# Tuning a nanobody against a bacterial methyltransferase

The target is demethylmenaquinone methyltransferase / 2-methoxy-6-polyprenyl-1,4-benzoquinol methylase from Micromonospora viridifaciens.

Target sequence: MDAAKQTLVDVFAKRARNYDITSNFMYAAGMRIARYRRMSVDFLDLRPGDTVVDAGCGTGLNFPLILDRIGPTGRIIGVDFSGEMLAQAERRVAREGWTNVELIQADLETFEFPPCDGIIAFLSITLLPRYDETIARGYAALRPGRRWVVHDYKLPGWWPERMLHLLEPLIKPFGGSMDMAARRPWESIRRYGVDAAVIDRYFGFAVFAYGSAR

Starting nanobody, numbered sequentially rather than by an antibody scheme: QVQLQESGGGLVQAGGSLRLSCAASGGTISTYSMGWFRQAPGKEREFVAASTYITGFTYYADSVRGRFTISRDNAKNTVYLEMNSLKPEDTAVYYCAASRIVVVGGGNPSSYAFWGQGTQVTVSS

Backbone model:
Amino acid sequence: MDAAKQTLVDVFAKRARNYDITSNFMYAAGMRIARYRRMSVDFLDLRPGDTVVDAGCGTGLNFPLILDRIGPTGRIIGVDFSGEMLAQAERRVAREGWTNVELIQADLETFEFPPCDGIIAFLSITLLPRYDETIARGYAALRPGRRWVVHDYKLPGWWPERMLHLLEPLIKPFGGSMDMAARRPWESIRRYGVDAAVIDRYFGFAVFAYGSAR
Amino acid sequence: QVQLQESGGGLVQAGGSLRLSCAASGGTISTYSMGWFRQAPGKEREFVAASTYITGFTYYADSVRGRFTISRDNAKNTVYLEMNSLKPEDTAVYYCAASRIVVVGGGNPSSYAFWGQGTQVTVSS
């Protein structure tokens, strides 16, 4: 689990133990994240036999959804910087008996994407200062017409830019930074791909973006 | 760049045991997934066993499960394959392989970038 994700999970779990209301909030937030994960995988438009790169795969929560669509003849390549996250991902893959998942410990900013049929970055790409270059390299490895999908949080368009610093106390406990909040990976998805879409949810605080490789 | 050298092959009677060694140099095995493959005459190279570096999980081909054991000695930078209850069908050249990729199940040779030169194992009936 990457540092930002682990910090968020730890904070929510600690606070939720004390209240029924916070317990219901944690359950509702978890259901929303699960729905967004399913939407993101659906946007990949996967087919049986596809090869998918899960960029910033964490503990492998996307794997069952991806495998449901690509089947046993497909292939997942899960990439994460964190050895701790990948150890949990490996345990998940072994427990489920999946034989078509590969895990790579690598920095996405230098990772050489293999030829593939889909790339997904779920709550991961804004952790990269050089996310634009990473998205571009992914497009170069995607087969023509296949999709790059990004899901992350963002500031809605109605939020004043001069007030960005007011969010800092809210996001730092979860491992976020103002640099991450300023990143706009949907612009990179549109820049390097075709037939791109940007979809807002949660009052503009959540974004999905996808585009197809030329 | 890691270099691998197998040893410990030879002739053994059916039901016997052998221990293969794979000494690594130019790299540390603790940062690589390590695998054993074999190739019988006229056949394709097939997976035997693997040990992943992230968790240390081990994986075995069905034909050797329960008879073969893969292990590591990080201090000696060496991977072993202990082969028990050997059968004539186990006769092959055995290859050690290394990868920076964790392939759960371990079985795809194209996932391994570094290979040894092989050691012959012959099991007589």

All structures and binding changes here are computed predictions, not lab measurements.

## 1. T55W

T55W is predicted to weaken binding. In the starting nanobody, T55 in the CDR2 loop rests against A87 and E90 on a target helix and hydrogen-bonds to that glutamate. Tryptophan trades a small hydroxyl-bearing side chain for a large ring system, probably a poor fit here, and the variant has no reliable pose.

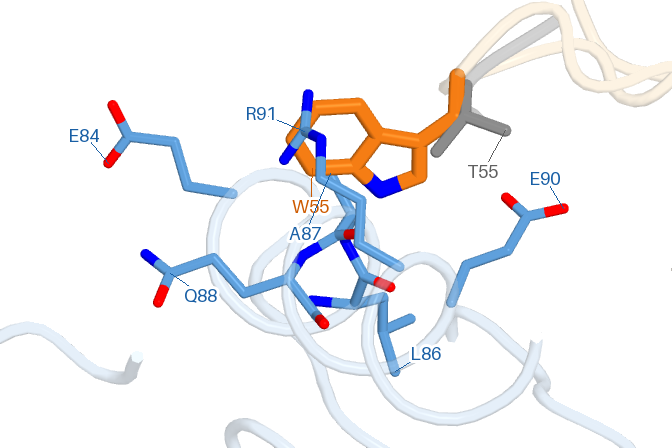
T55W laid onto the earlier pose near target A87, E90 and R91, with the old side chain gray, the new one orange and target residues blue. Throughout, dashed lines are the polar contacts of just the one model drawn; only those that persist from model to model count as bonds in the text.

## 2. I54P/Y59W

The predicted binding call for I54P/Y59W is a loss. In CDR2, I54 makes hydrophobic contact with target L86 and A87, while Y59 only grazes target E90 and A94. Proline may shrink that contact or bend the loop, but the variant cannot be placed confidently, and either swap could be responsible.

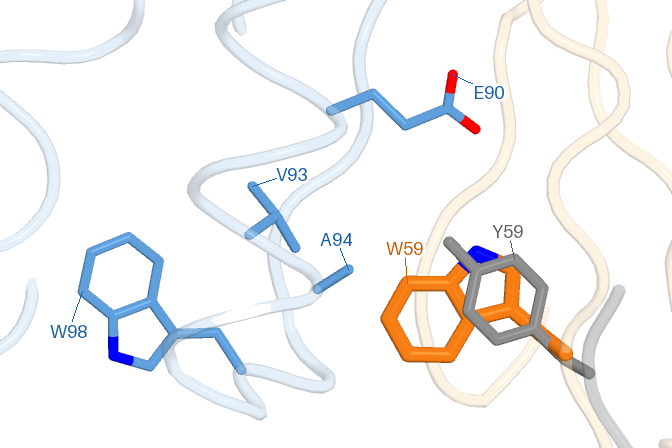
Y59W near target E90, V93, A94 and W98.

## 3. T55Q/V104Y

Against the current lead, still the starting design, T55Q/V104Y is expected to bind more weakly. Glutamine can hydrogen-bond, but may be too long to meet target E90 as binder T55 does. In CDR3, V104 sits against target V93 and A94, where tyrosine could be crowded. Without a dependable pose, both ideas remain inferences.

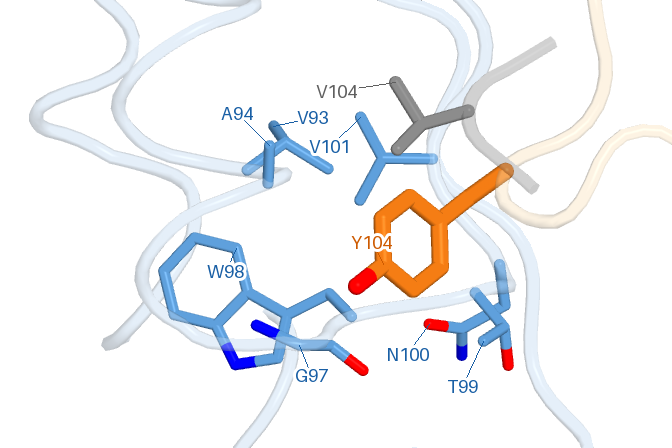
V104Y laid onto the earlier pose, near target V93, A94 and W98.

## 4. T55R/I101L

With T55R/I101L, modelled binding deteriorates. Arginine could in principle pair with target E90, and leucine keeps the hydrophobic character of binder I101, which lies against target E102 and I104. Yet no convincing complex emerges. Every T55 replacement so far is larger than threonine, suggesting limited room, though only T55W is tested alone.

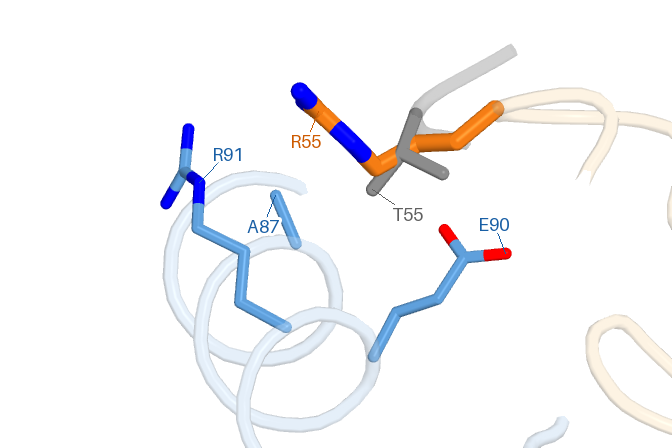
T55R beside target A87, E90 and R91.

## 5. R100D/V104P

R100D/V104P is predicted to be detrimental to binding. Binder R100 only brushes target Q105, but aspartate reverses its charge near a strand carrying the target's acidic E102. Proline constrains CDR3 where V104 meets target V93 and A94. The new pose is uncertain, and the two effects cannot be separated.

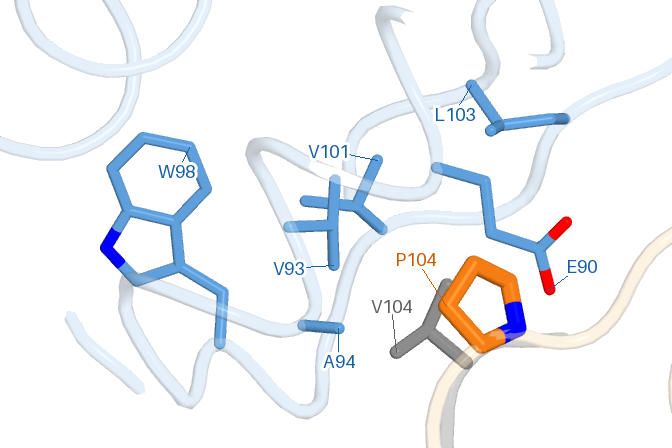
V104P near target V93, A94, W98 and V101.

## 6. T52H/Y53H/V102W

Introducing T52H/Y53H/V102W lowers predicted affinity. Binder T52 hydrogen-bonds to target E90, while its neighbor Y53 skims target Q105. Binder V102 also touches E90 and pairs its backbone with that of target L103. Larger rings at binder positions 52 and 102 may crowd the glutamate, though there is no trustworthy pose to check.

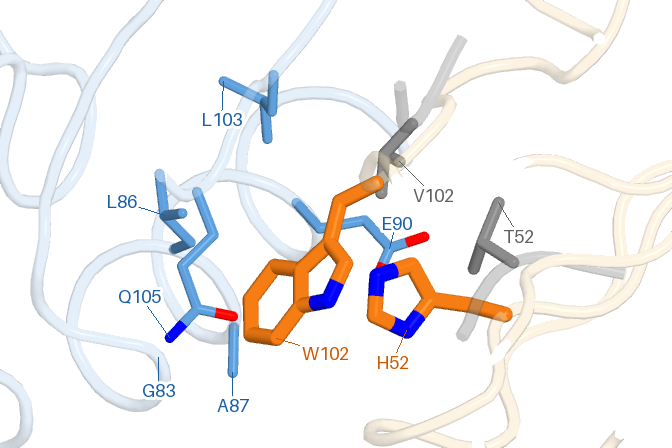
V102W and T52H near target L86, E90 and L103.

## 7. V103Y

V103Y is predicted to strengthen binding. The old CDR3 valine contacts target E102. In a shifted pose, tyrosine lies against target E90, V93 and L103 and forms a backbone hydrogen bond with L103. Its broad ring plausibly helps by spanning the target's helix and strand.

Binder I54 also gains contact with target G83, and binder V102 with target I104, while binder T55 and V102 give up contacts with target E90. This variant becomes the current lead.

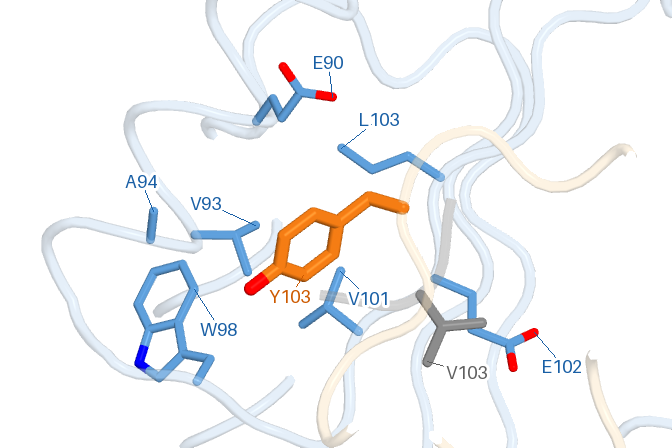
V103Y among target E90, V93, E102 and L103.

## 8. T52P/G106S/S111T

The computed call for T52P/G106S/S111T is a large loss of binding. Each swap alters a hydrogen-bonding binder residue: T52 bonds to target E90, G106 to the backbone of target T99, and S111 to target E102. Proline removes a hydroxyl, and the other swaps add bulk to CDR3. Any of these could explain why no reliable pose appears.

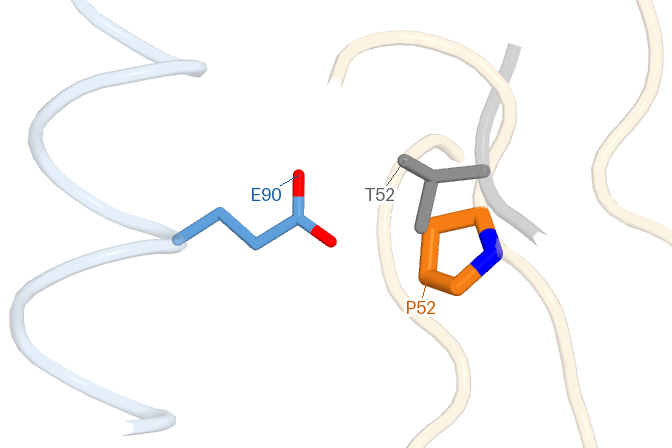
T52P beside target E90.

## 9. Y103F/G105A/S111N

Compared with the current lead, Y103F/G105A/S111N is predicted to bind more weakly. Phenylalanine keeps the ring that meets target E90, V93 and L103, but drops the hydroxyl. Alanine may strain binder G105's backbone pairing with target V101, and asparagine may not reproduce binder S111's bond to target E102. The placement is uncertain, and no single swap can be blamed.

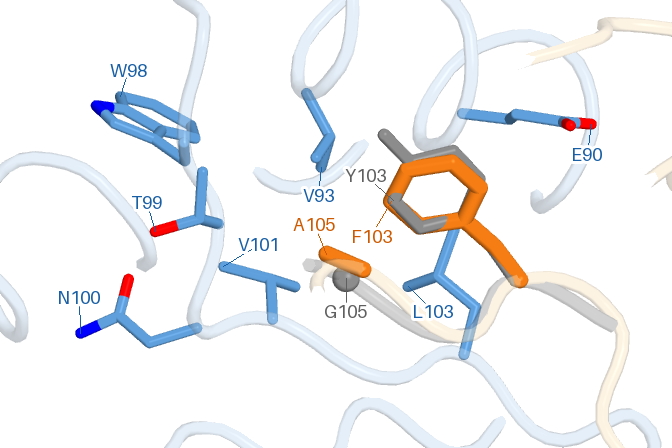
Y103F and G105A near target E90, V93, V101 and L103.

## 10. Y103P

With Y103P, predicted binding deteriorates sharply. Proline removes the aromatic surface facing target V93 and L103, and it has no backbone NH to donate in strand pairing. Lost packing and a distorted backbone are both plausible reasons that no credible complex forms.

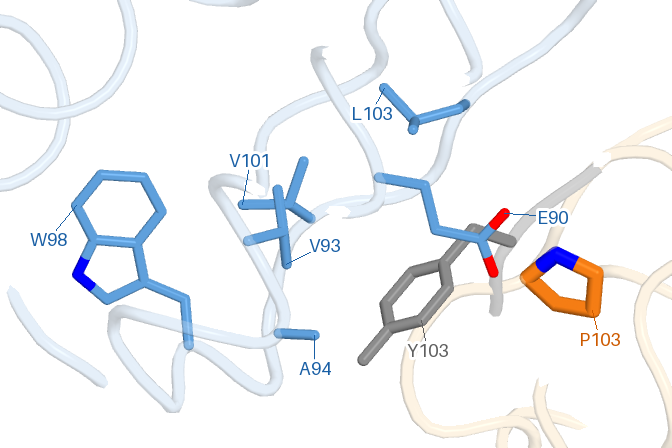
Y103P near target E90, V93 and L103.

## 11. G105R/S111D

G105R/S111D is expected to be strongly detrimental to binding. Arginine puts a long, charged side chain where the binder's glycine pairs with the backbone of target V101. Aspartate brings negative charge to a position that hydrogen-bonds with target E102. Crowding and repulsion are reasonable suspects, although the pose is unresolved.

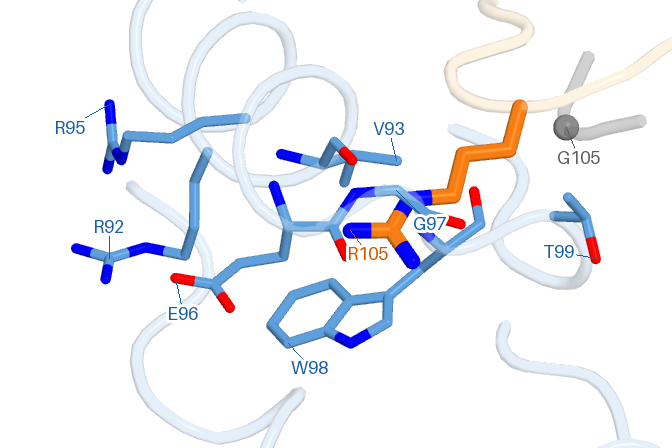
G105R laid onto the earlier pose, near target V93, E96, G97 and W98.

## 12. G105D/S111T

Introducing G105D/S111T greatly lowers modelled affinity. The same bonds, to target V101 and E102, are at stake, and again the nanobody cannot be placed reliably. Threonine keeps a hydroxyl but adds a branch. Losses with either charge at binder position 105 suggest that glycine's size or flexibility matters, but S111 changes each time too.

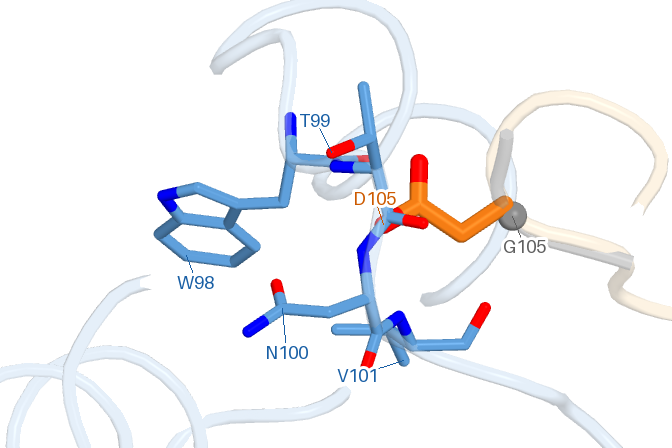
G105D laid onto the earlier pose, beside target W98, T99, N100 and V101.

## 13. S111P

S111P is predicted to weaken binding. Proline removes the hydroxyl and backbone NH from a CDR3 residue that hydrogen-bonds to target E102, and leaves no dependable pose. This isolated swap suggests that the serine helps the current lead, through that bond or through the loop shape it allows.

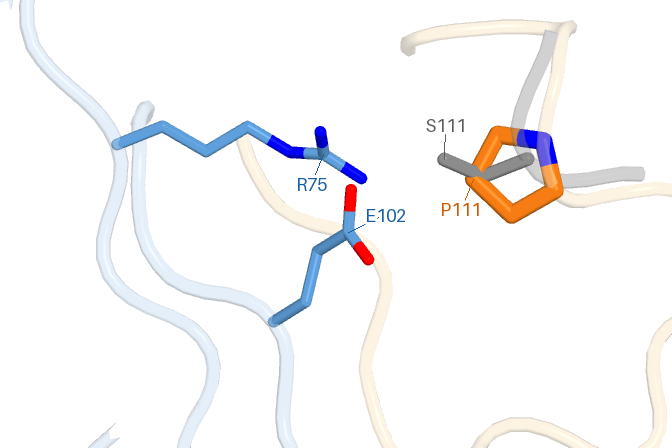
S111P near target R75 and E102.

## 14. T52I/Y103V

The predicted call for T52I/Y103V is a steep loss of binding. Isoleucine is branched like threonine but has no hydroxyl for target E90. Valine undoes the earlier tyrosine swap, removing the ring from target V93 and L103. Both changes probably contribute, though the resulting complex is too uncertain to show how.

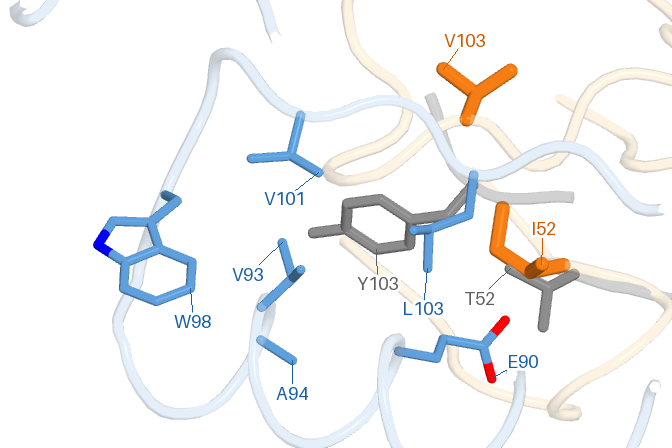
Y103V and T52I laid onto the earlier pose, near target E90, V93 and L103.

## 15. T52R/I54Y/V104L

Next to the current lead, T52R/I54Y/V104L is expected to bind far more weakly. Binder I54 fits against target G83, L86 and Q105, while binder V104 now only grazes target V101 and E102. Arginine offers target E90 an opposite charge, but it and tyrosine may overfill the CDR2 contact. No reliable pose is available to confirm this.

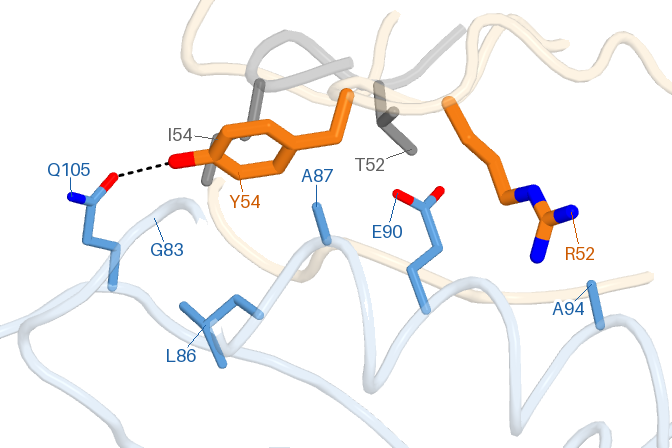
I54Y and T52R near target G83, L86, E90 and Q105.

## 16. V104P

With V104P, predicted binding improves. Valine's light touch on target V101 and E102 becomes a light touch on E102 alone, so the benefit is probably indirect, perhaps a better-shaped CDR3. Binder Y103 gains contact with target V101 and binder T55 settles back against target E90, while binder V102 leaves target I104.

The same swap is part of a loss in variant 5, where it comes with R100D and without Y103. Here it joins V103Y in the current lead.

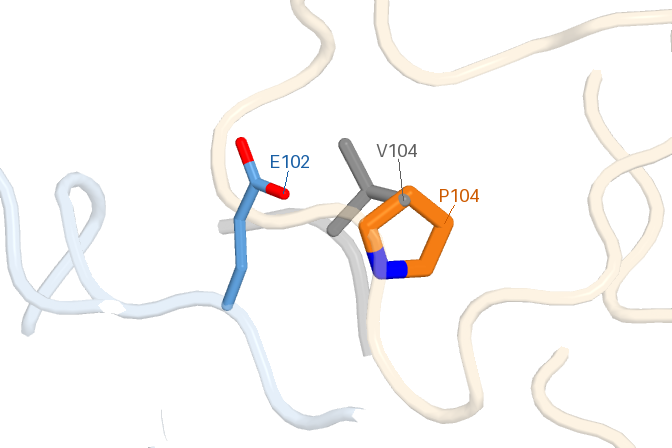
V104P beside target E102.

## 17. S99T/N108Y

S99T/N108Y is predicted to be beneficial for binding. Neither CDR3 position holds a steady contact with the target before or after, so direct contacts do not explain the gain.

The pose does shift. Binder Y53 now leans on target L103 and hydrogen-bonds to its backbone, and binder I54 gains contact with target L86. In exchange, binder F57 leaves target A94, binder I101 leaves target I104, and binder V102 loses its backbone bond to target L103. Both swaps carry forward.

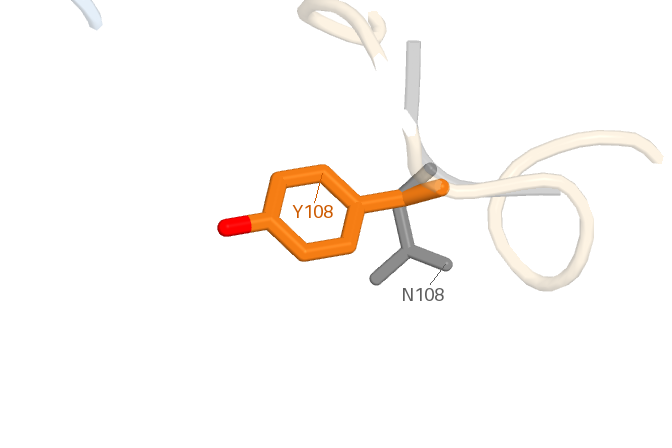
N108Y with the old binder laid onto the new pose, and no target residue close enough to draw.

## 18. S33N/F57L/G106I

Introducing S33N/F57L/G106I raises predicted affinity. Binder positions 33 in CDR1 and 106 in CDR3 have no lasting target contact before or after, and leucine gives up F57's slight touch on target E90.

Elsewhere, binder R100 gains backbone pairing with target L103 and contact with target I104, and binder Y53 hydrogen-bonds to the backbone of target Q105. Y53 stops leaning on target L103, and binder I54 loses its contacts with target E90. The swaps may seat the loops better along the target's strand, but none can be credited alone. All three are kept.

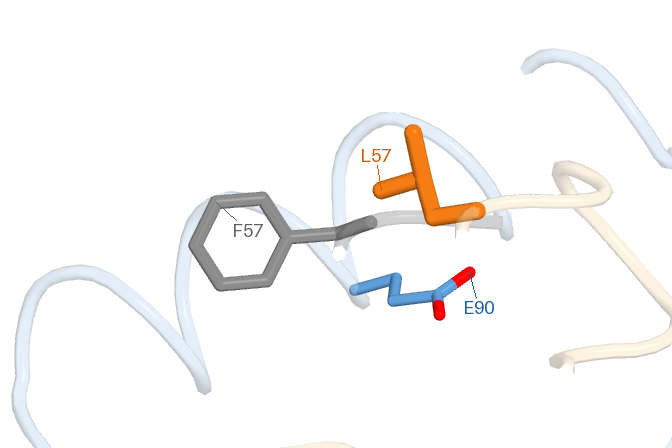
F57L near target E90.

## The final design

The best design is variant 18, which carries S33N/F57L/S99T/V103Y/V104P/G106I/N108Y. It is predicted to bind far better than the starting nanobody, and its interface is modelled with confidence.

Final sequence: QVQLQESGGGLVQAGGSLRLSCAASGGTISTYNMGWFRQAPGKEREFVAASTYITGLTYYADSVRGRFTISRDNAKNTVYLEMNSLKPEDTAVYYCAATRIVYPGIGYPSSYAFWGQGTQVTVSS

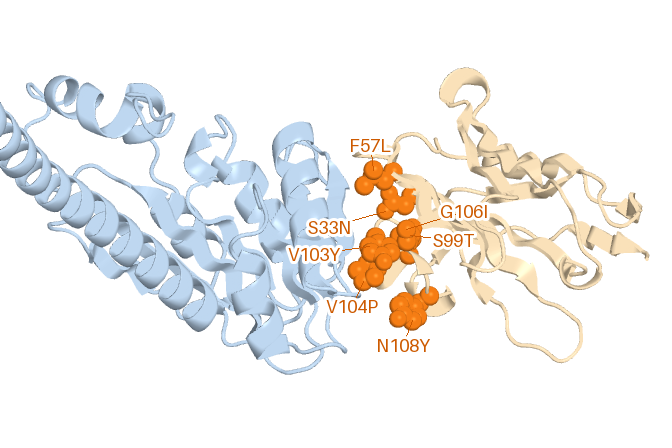
The whole final complex, with the target pale blue, the binder pale orange and side chains that differ from the start as orange spheres.

## What this target wants from a binder

At the target's helix, the predictions favor small hydroxyl-bearing side chains. Binder T52 and T55 both hydrogen-bond to target E90, and every variant replacing either fares worse, even with arginine. Between them, hydrophobic I54 meets target L86 and L103, and Y53 bonds to the backbone of target L103 and Q105.

Along the target's strand, they favor backbone pairing supported by mostly hydrophobic side chains. In the final model, binder R100 pairs with target L103, and binder I101 contacts target R75 and E102. Binder V102 pairs with target V101 while covering target E90, V93 and L103.

Tyrosine at binder position 103, followed by proline at 104, gives the only gains traced to single swaps. Y103 ends up against target A94 and P104 against target G97 and W98, with binder Y108 reaching target T99. Positions without direct contact also appear to matter, perhaps by shaping the loops.

The predictions argue against extra bulk at binder positions 52 and 55 and against proline at 103 or 111. They also favor keeping binder G105 and S111, although the evidence for G105 comes only from combined swaps.